Side-Chain Recognition in a Nanobody Designed Against an ASCH Domain Protein

The target, a bacterial ASCH domain-containing protein: MDALIILKEPLDKILSGKKTWEIRGKRCHKRGKIALIESKSGTIVGTAELVDCVGPLTVAEFNKNAKKAGASPLKSKSDFYYEATYAWVLKNAKRFKKPIKYKHKRGVVIWHPVDI

The starting nanobody, numbered sequentially along its chain: QVQLVESGGGLVRPGGSLRLSCAASGSTFSDFLMGWYRQAPGKQRELVARIRPDGTTIYADSVKGRFTISRDNAKNAVYLQMNSLKPEDTAVYYCNALTHSSDHKHYWGQGTQVTVSS

All structures and effects on binding described here came from computational prediction, not laboratory experiment.

1. The first variant changed lysine 105 to asparagine in the binder's CDR3, where the lysine formed a salt bridge with target Glu9. As a result, predicted affinity was neither gained nor lost. Asn105 hydrogen-bonded to the backbone of target Gly70 and Ser72, so one polar attachment may have offset another. Elsewhere, binder Asp31 paired with target Lys40, while binder Tyr37 lost its bond to target Asp79. The starting design remained the parent, the best design so far.

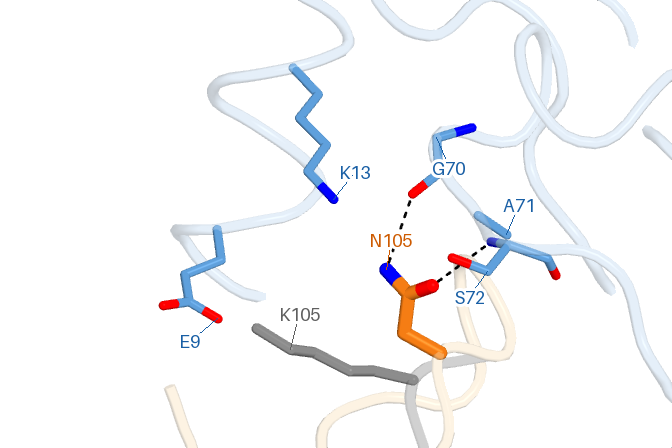
Lysine 105 (old side chain, gray) to asparagine (new, orange), with target Glu9, Lys13, Gly70, Ala71 and Ser72 in blue. The close-ups each come from a single predicted structure, whose polar contacts are dashed; some don't hold up in repeat predictions, and the text doesn't count them.

2. In CDR1, aspartate 31, which only grazed target Tyr81, was changed to glutamate. Given this substitution, the binder was expected to bind no differently. Glu31 hydrogen-bonded to Tyr81 through its backbone, suggesting that the longer side chain itself added little. The parent was retained.

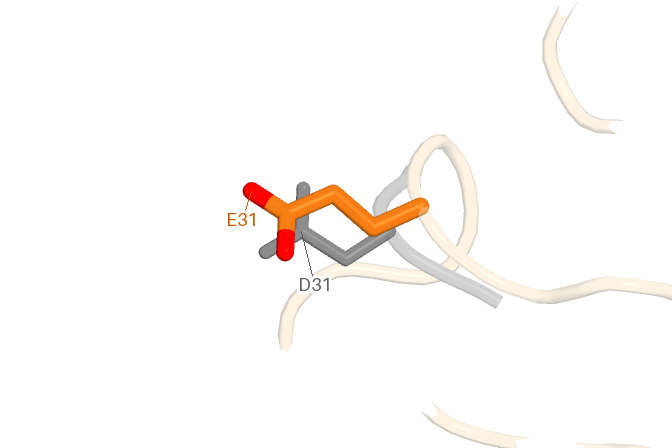
Aspartate 31 to glutamate, with no target residue near enough to be drawn.

3. Proline 53 in CDR2 and threonine 99 in CDR3, both in faint contact with target Tyr81, were each changed to isoleucine. With these substitutions, predicted affinity fell, and the variant was discarded. No reliable binding orientation emerged. Losing the proline's rigidity or the threonine's hydroxyl could have altered a loop, but the two effects were not separable.

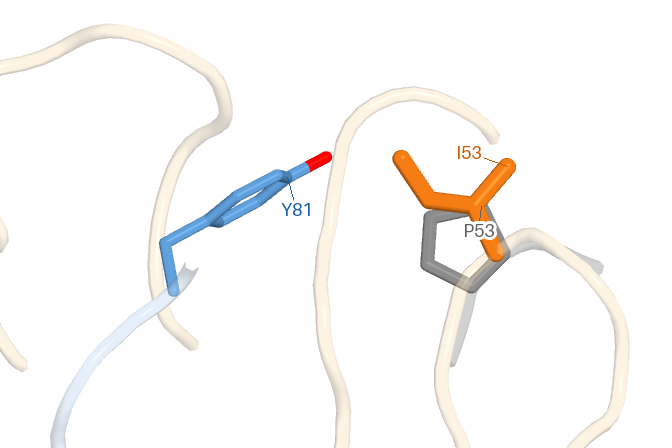
Proline 53 to isoleucine beside target Tyr81, with the variant overlaid on the parent's pose.

4. This variant changed leucine 33 to phenylalanine in CDR1 and histidine 106 to lysine in CDR3. The leucine lay against target Tyr81, while the histidine rested on target Asp79 and hydrogen-bonded to its backbone. The pair appeared to impair modelled binding severely and was dropped. The complex could not be placed with confidence; a larger ring may have crowded Tyr81, or lysine may have failed to reproduce the histidine's fit.

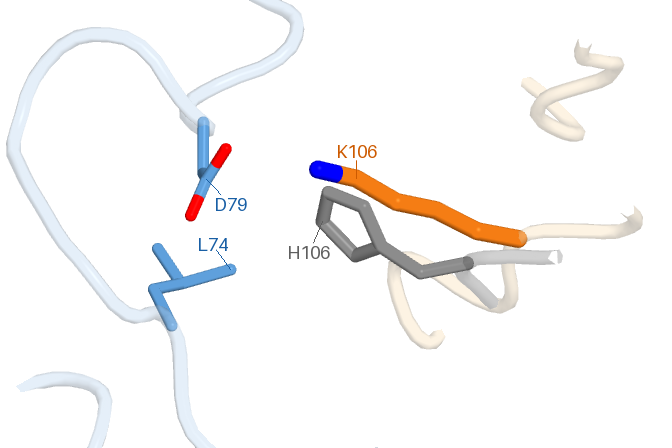
Histidine 106 to lysine, with target Leu74 and Asp79.

5. Proline 53, at the fringe of target Tyr81, was next changed to arginine. Predicted affinity was essentially unchanged as a result, and the parent stood. Arg53 found no lasting partner on the target. The proline thus seemed dispensable, although this did not establish which isoleucine had mattered in variant 3.

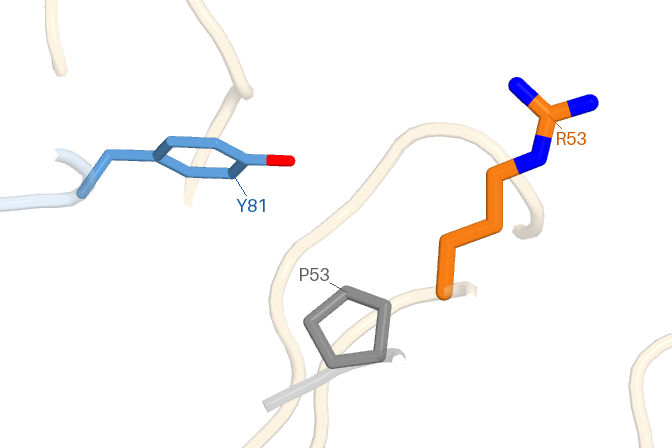
Proline 53 to arginine, with target Tyr81.

6. Arginine 52 to tyrosine in CDR2 was combined with lysine 105 to asparagine. The arginine hydrogen-bonded to the backbone of target Tyr81, and the lysine paired with target Glu9. Given both substitutions, the binder was expected to bind better, and this variant became the parent. Tyr52 kept the backbone bond and also nestled against Tyr81. Asn105 again reached the backbone of target Gly70 and Ser72, and binder Asp31 again paired with target Lys40. Since Asn105 alone had been neutral, the gain probably required Tyr52, which offers an aromatic face and a hydrogen-bonding group together.

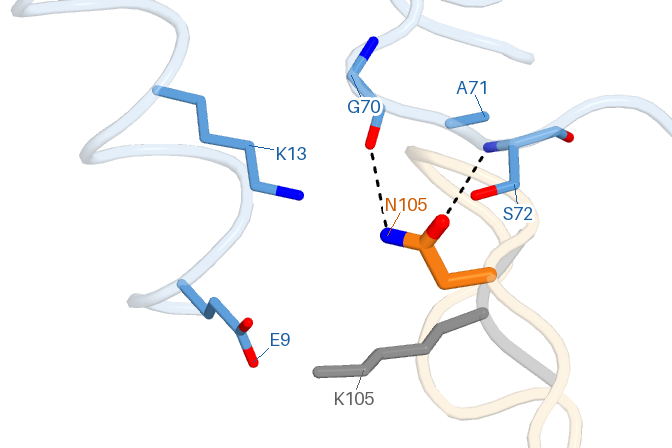
Lysine 105 to asparagine, with target Glu9, Lys13, Gly70, Ala71 and Ser72.

7. In CDR3, histidine 104 was changed to glycine. Its ring lay among target Ile23, Phe62, Phe80, Tyr81 and Tyr82, and it hydrogen-bonded to the Tyr81 backbone. With this substitution, computed affinity fell sharply, and the parent was kept. Gly104 merely brushed target Ala71 and Leu74. Vacating a largely aromatic patch, and loosening the loop, plausibly accounted for the loss in this parent.

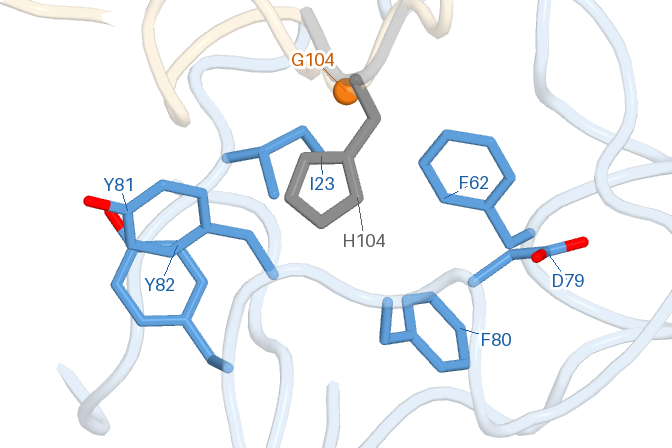
Histidine 104 to glycine, with target Ile23, Phe62, Asp79, Phe80, Tyr81 and Tyr82.

8. Arginine 50 in CDR2 and serine 102 in CDR3 were both changed to tyrosine. The arginine hydrogen-bonded to the backbone of target Ser78 and Phe80. The serine touched target Pro10 and bonded to Lys19, Glu22 and Ile23, partly through its own backbone. The substitutions appeared to weaken predicted binding greatly and were not kept. No dependable complex was obtained. Either ring could have disrupted a close-fitting polar network.

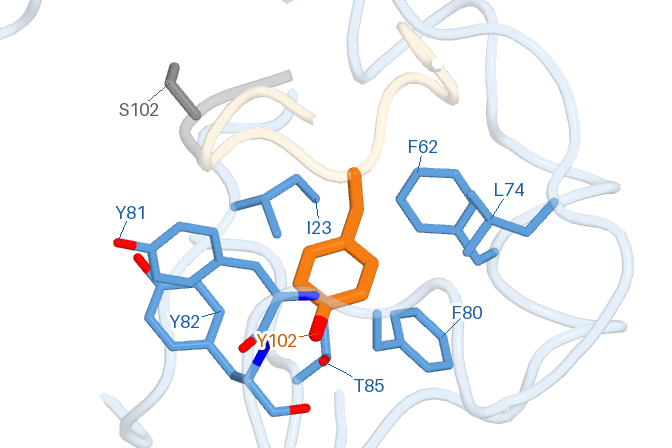
Serine 102 to tyrosine, overlaid on the parent's pose, with target residues including Ile23, Phe62, Phe80, Tyr81 and Tyr82.

9. Within CDR3, leucine 98 to threonine was paired with asparagine 105 to arginine. The leucine leaned on target Tyr81, and the asparagine bonded to the backbone of target Gly70 and Ser72. As a result of the pair, much predicted affinity was lost, and the parent stayed. The binding orientation became uncertain. Threonine offered Tyr81 less nonpolar surface, and arginine may have fitted poorly, but neither was tested alone.

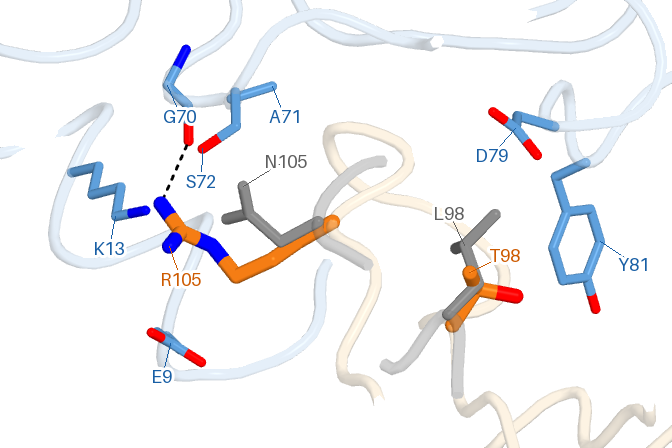
Asparagine 105 to arginine and leucine 98 to threonine, with target residues including Glu9, Gly70, Ser72, Asp79 and Tyr81.

10. The next variant changed histidine 100 to tryptophan and serine 102 to methionine. The histidine sat against target Leu7, Glu9 and Pro10, near the serine's bonds to target Lys19, Glu22 and Ile23. So altered, the binder was expected to bind far worse, and the variant was set aside. No trustworthy arrangement was found. Added bulk at either position, or loss of the serine hydroxyl, may have unseated CDR3.

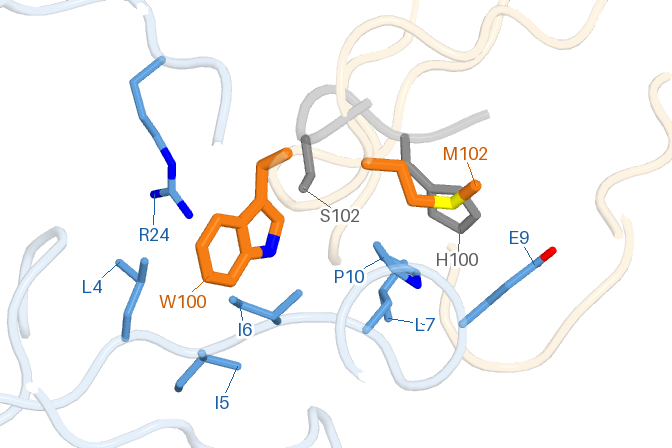
Serine 102 to methionine and histidine 100 to tryptophan, with target residues including Ile6, Leu7, Glu9, Pro10 and Arg24.

11. Serine 102 to asparagine was combined with aspartate 103 to threonine, altering both the serine's polar network and the aspartate's salt bridge with target Lys13. With these substitutions, modelled affinity fell, and the parent was retained. Asn102 still bonded to target Glu22 and, through its backbone, to Lys19, but lost its side-chain bond to Lys19 and the backbone pairing with Ile23. Thr103 rested against target Pro10 and Lys19 without the salt bridge. Either loss could have contributed.

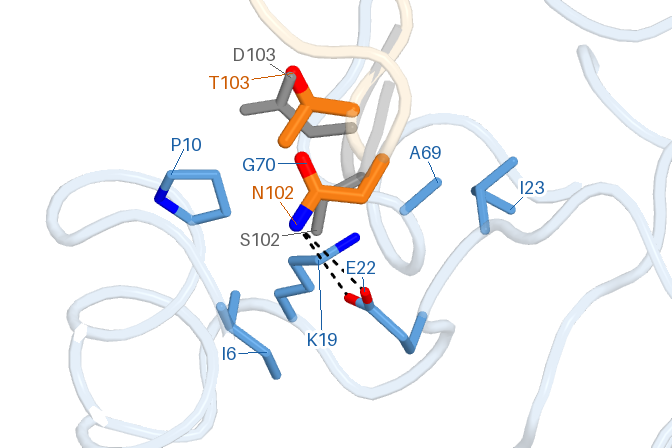
Serine 102 to asparagine and aspartate 103 to threonine, with target residues including Pro10, Lys19, Glu22 and Ile23.

12. This variant changed tyrosine 52 to phenylalanine and leucine 98 to tyrosine. Both original residues contacted target Tyr81, with Tyr52 also bonding to its backbone. Together the substitutions appeared to impair predicted binding heavily, and they were abandoned. The model settled on no convincing complex. Removal of the hydroxyl at 52 and crowding by a ring at 98 were both plausible causes.

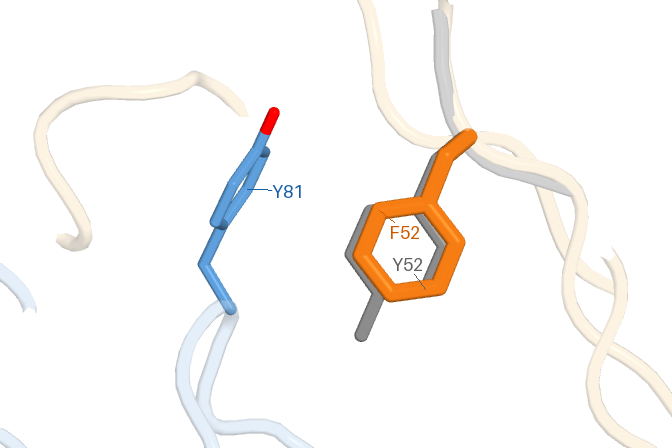
Tyrosine 52 to phenylalanine beside target Tyr81, with the variant overlaid on the parent's pose.

13. Isoleucine 58 to lysine in CDR2 accompanied leucine 98 to isoleucine. Ile58 had no persistent target contact, whereas Leu98 lay against target Tyr81. As a result of these substitutions, predicted affinity was gained, and the variant became the parent. Ile98 still met Tyr81, and Lys58 had no consistent partner, so the contacts did not explain the gain or assign it to either residue.

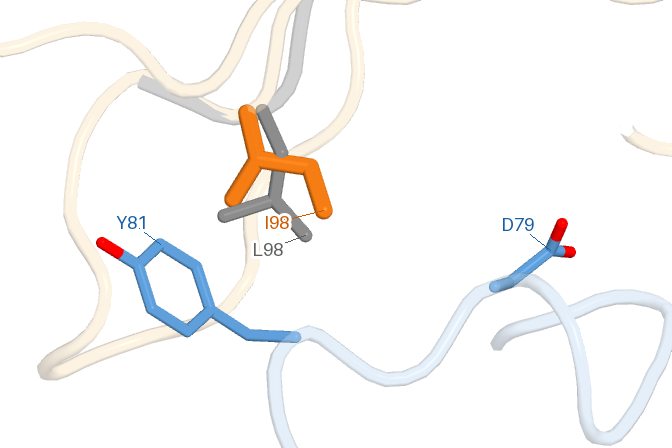
Leucine 98 to isoleucine, with target Asp79 and Tyr81.

14. Histidine 104 to glycine was tried again in the new parent, where the ring still lay among target Ile23, Phe62, Phe80, Tyr81 and Tyr82. Given this substitution, the binder was now expected to bind better, and the variant became the parent. Gly104 only skimmed target Leu74. Binder Arg50 gained a bond to the backbone of target Asp79, while binder Tyr37 lost one to target Ser78 and binder Asp103 lost its salt bridge with target Lys13. These contacts did not explain the reversal from variant 7. The parents differed only at positions 58 and 98, so the loop's response to glycine may have depended on them.

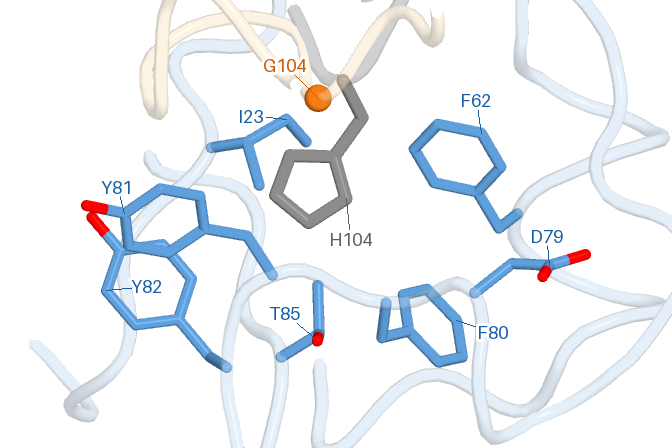
Histidine 104 to glycine, with target residues including Ile23, Phe62, Phe80, Tyr81 and Tyr82.

15. Aspartate 103, now only loosely near target residues such as Lys13, Ile23 and Phe62, was changed to tryptophan. With this substitution, predicted affinity dropped steeply, and the parent was kept. Trp103 lay against target Ile23, Phe62, Ala71, Leu74, Phe80 and Tyr81, covering much of the former site of His104. However, binder Ser101 traded its side-chain contacts with target Tyr82 for a backbone bond, and binder Arg50 lost its bond to target Asp79. Filling the patch may have displaced neighboring interactions.

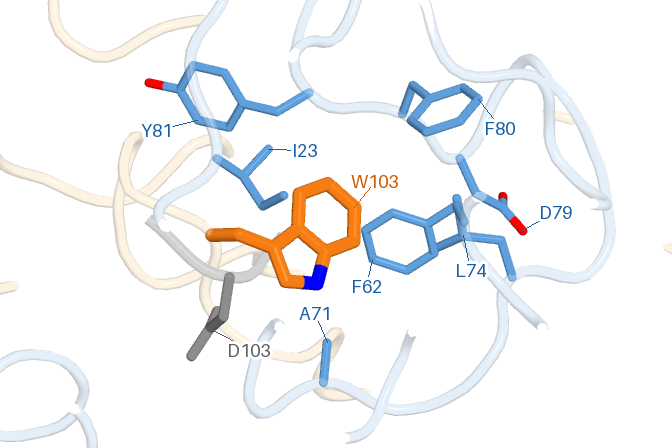
Aspartate 103 to tryptophan, with target residues including Ile23, Phe62, Leu74, Phe80 and Tyr81.

16. Asparagine 105, which touched target Ala71 and bonded to the backbone of Gly70 and Ser72, was changed to tyrosine. This appeared to impair computed binding markedly and was not carried forward. Tyr105 rested on Ala71 and Ser72 without those bonds. Binder Asp103 regained target Lys13, but the bond from binder Arg50 to target Asp79 disappeared. Unlike asparagine or the original lysine, tyrosine found no polar partner, which probably made it a poor fit.

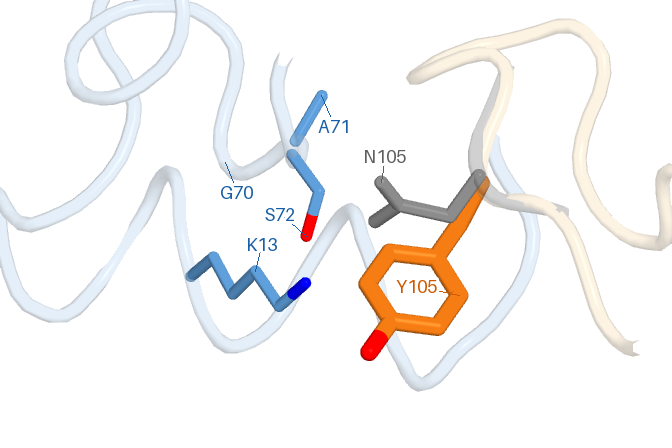
Asparagine 105 to tyrosine, with target Lys13, Gly70, Ala71 and Ser72.

17. Histidine 100 to lysine was combined with aspartate 103 to alanine. The histidine lay against target Leu7, Glu9 and Pro10, while the aspartate made only glancing contacts. As a result, predicted affinity was greatly reduced, and the parent remained. The complex was poorly defined. Lysine may have lacked the ring's fit despite the nearby glutamate, although the alanine could also have contributed.

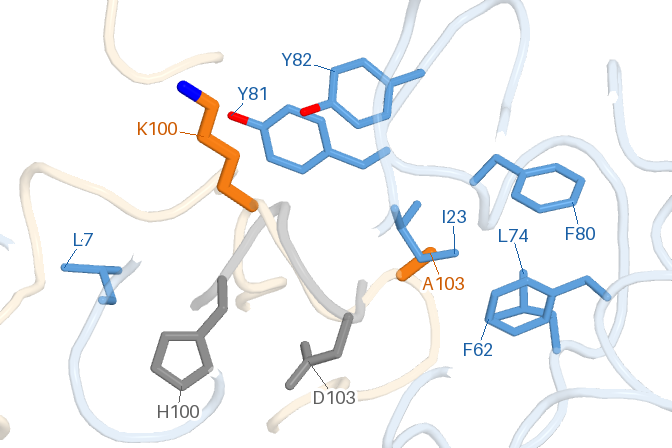
Aspartate 103 to alanine and histidine 100 to lysine, overlaid on the parent's pose, with target residues including Leu7, Ile23, Phe62 and Tyr81.

18. Histidine 100, seated against target Leu7, Glu9 and Pro10, was changed to alanine alone. Given this substitution, the binder was expected to bind far worse, and the variant was discarded. Ala100 scarcely reached target Leu7, Tyr81 and Tyr82. Binder Thr28 came to touch target Lys40, and binder Arg50 lost its bond to target Asp79. The histidine ring evidently supplied packing that a methyl group could not.

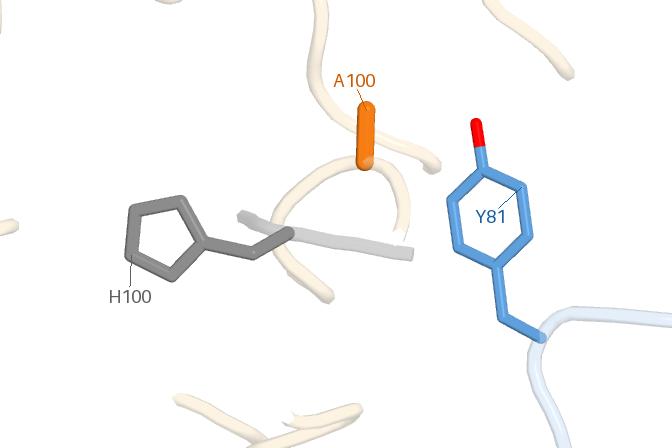
Histidine 100 to alanine beside target Tyr81, with the parent overlaid on the variant's pose.

19. Serine 102 to tryptophan was paired with aspartate 103 to methionine. The serine bonded to target Lys19, Glu22 and Ile23, and the aspartate was only lightly engaged. With these substitutions, predicted affinity fell drastically, and the parent was retained. No credible binding mode emerged. Two large nonpolar side chains may have overfilled this polar turn, though their separate effects were unknown.

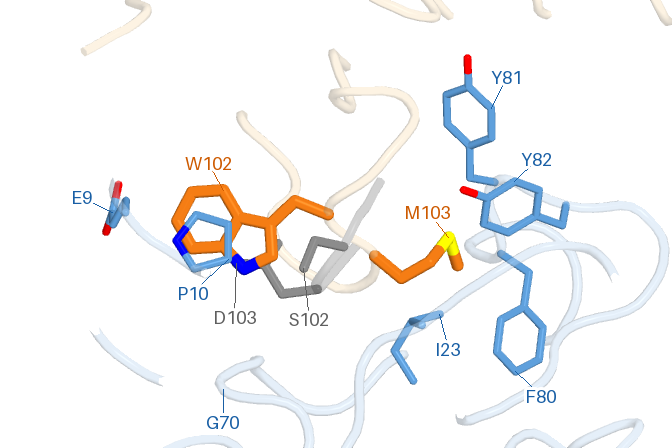
Serine 102 to tryptophan and aspartate 103 to methionine, with target residues including Glu9, Pro10, Ile23, Phe80 and Tyr81.

The best design overall was variant 14, carrying Tyr52, Lys58, Ile98, Gly104 and Asn105. It was predicted to bind far better than the starting nanobody, with a confidently modelled interface.

Its sequence: QVQLVESGGGLVRPGGSLRLSCAASGSTFSDFLMGWYRQAPGKQRELVARIYPDGTTKYADSVKGRFTISRDNAKNAVYLQMNSLKPEDTAVYYCNAITHSSDGNHYWGQGTQVTVSS

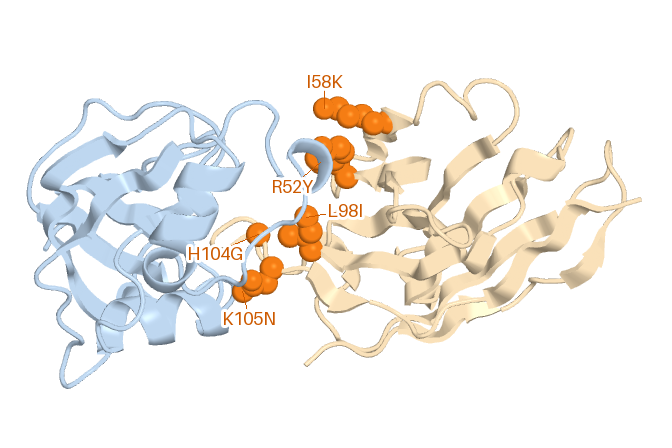
The final complex, with the target in pale blue, the binder in pale orange and the side chains differing from the start as orange spheres.

The predictions favored a binder that surrounded target Tyr81 with aliphatic side chains at 33 and 98 and a hydrogen-bonding aromatic at 52. Binder Tyr37, Leu47, Arg50 and His106 held the adjacent target segment from Ser78 to Phe80, with Arg50 bonding to its backbone. In the final model, binder Asp31 and Lys58 added salt bridges to target Lys40 and Glu83, though neither pairing was shown to be necessary.

In CDR3, the predictions favored histidine at 100 against target Leu7, Glu9 and Pro10, and small polar serines at 101 and 102, the first meeting target Tyr82 and the second Lys19, Glu22 and Ile23. Position 105 suited a side chain with a polar partner, such as asparagine at the backbone of target Gly70 and Ser72. Glycine at 104 was favored only once Lys58 and Ile98 were present. The predictions disfavored truncating His100 and placing large aromatics at 103 or 105, and every variant that replaced Ser102 fared worse, although always alongside another substitution.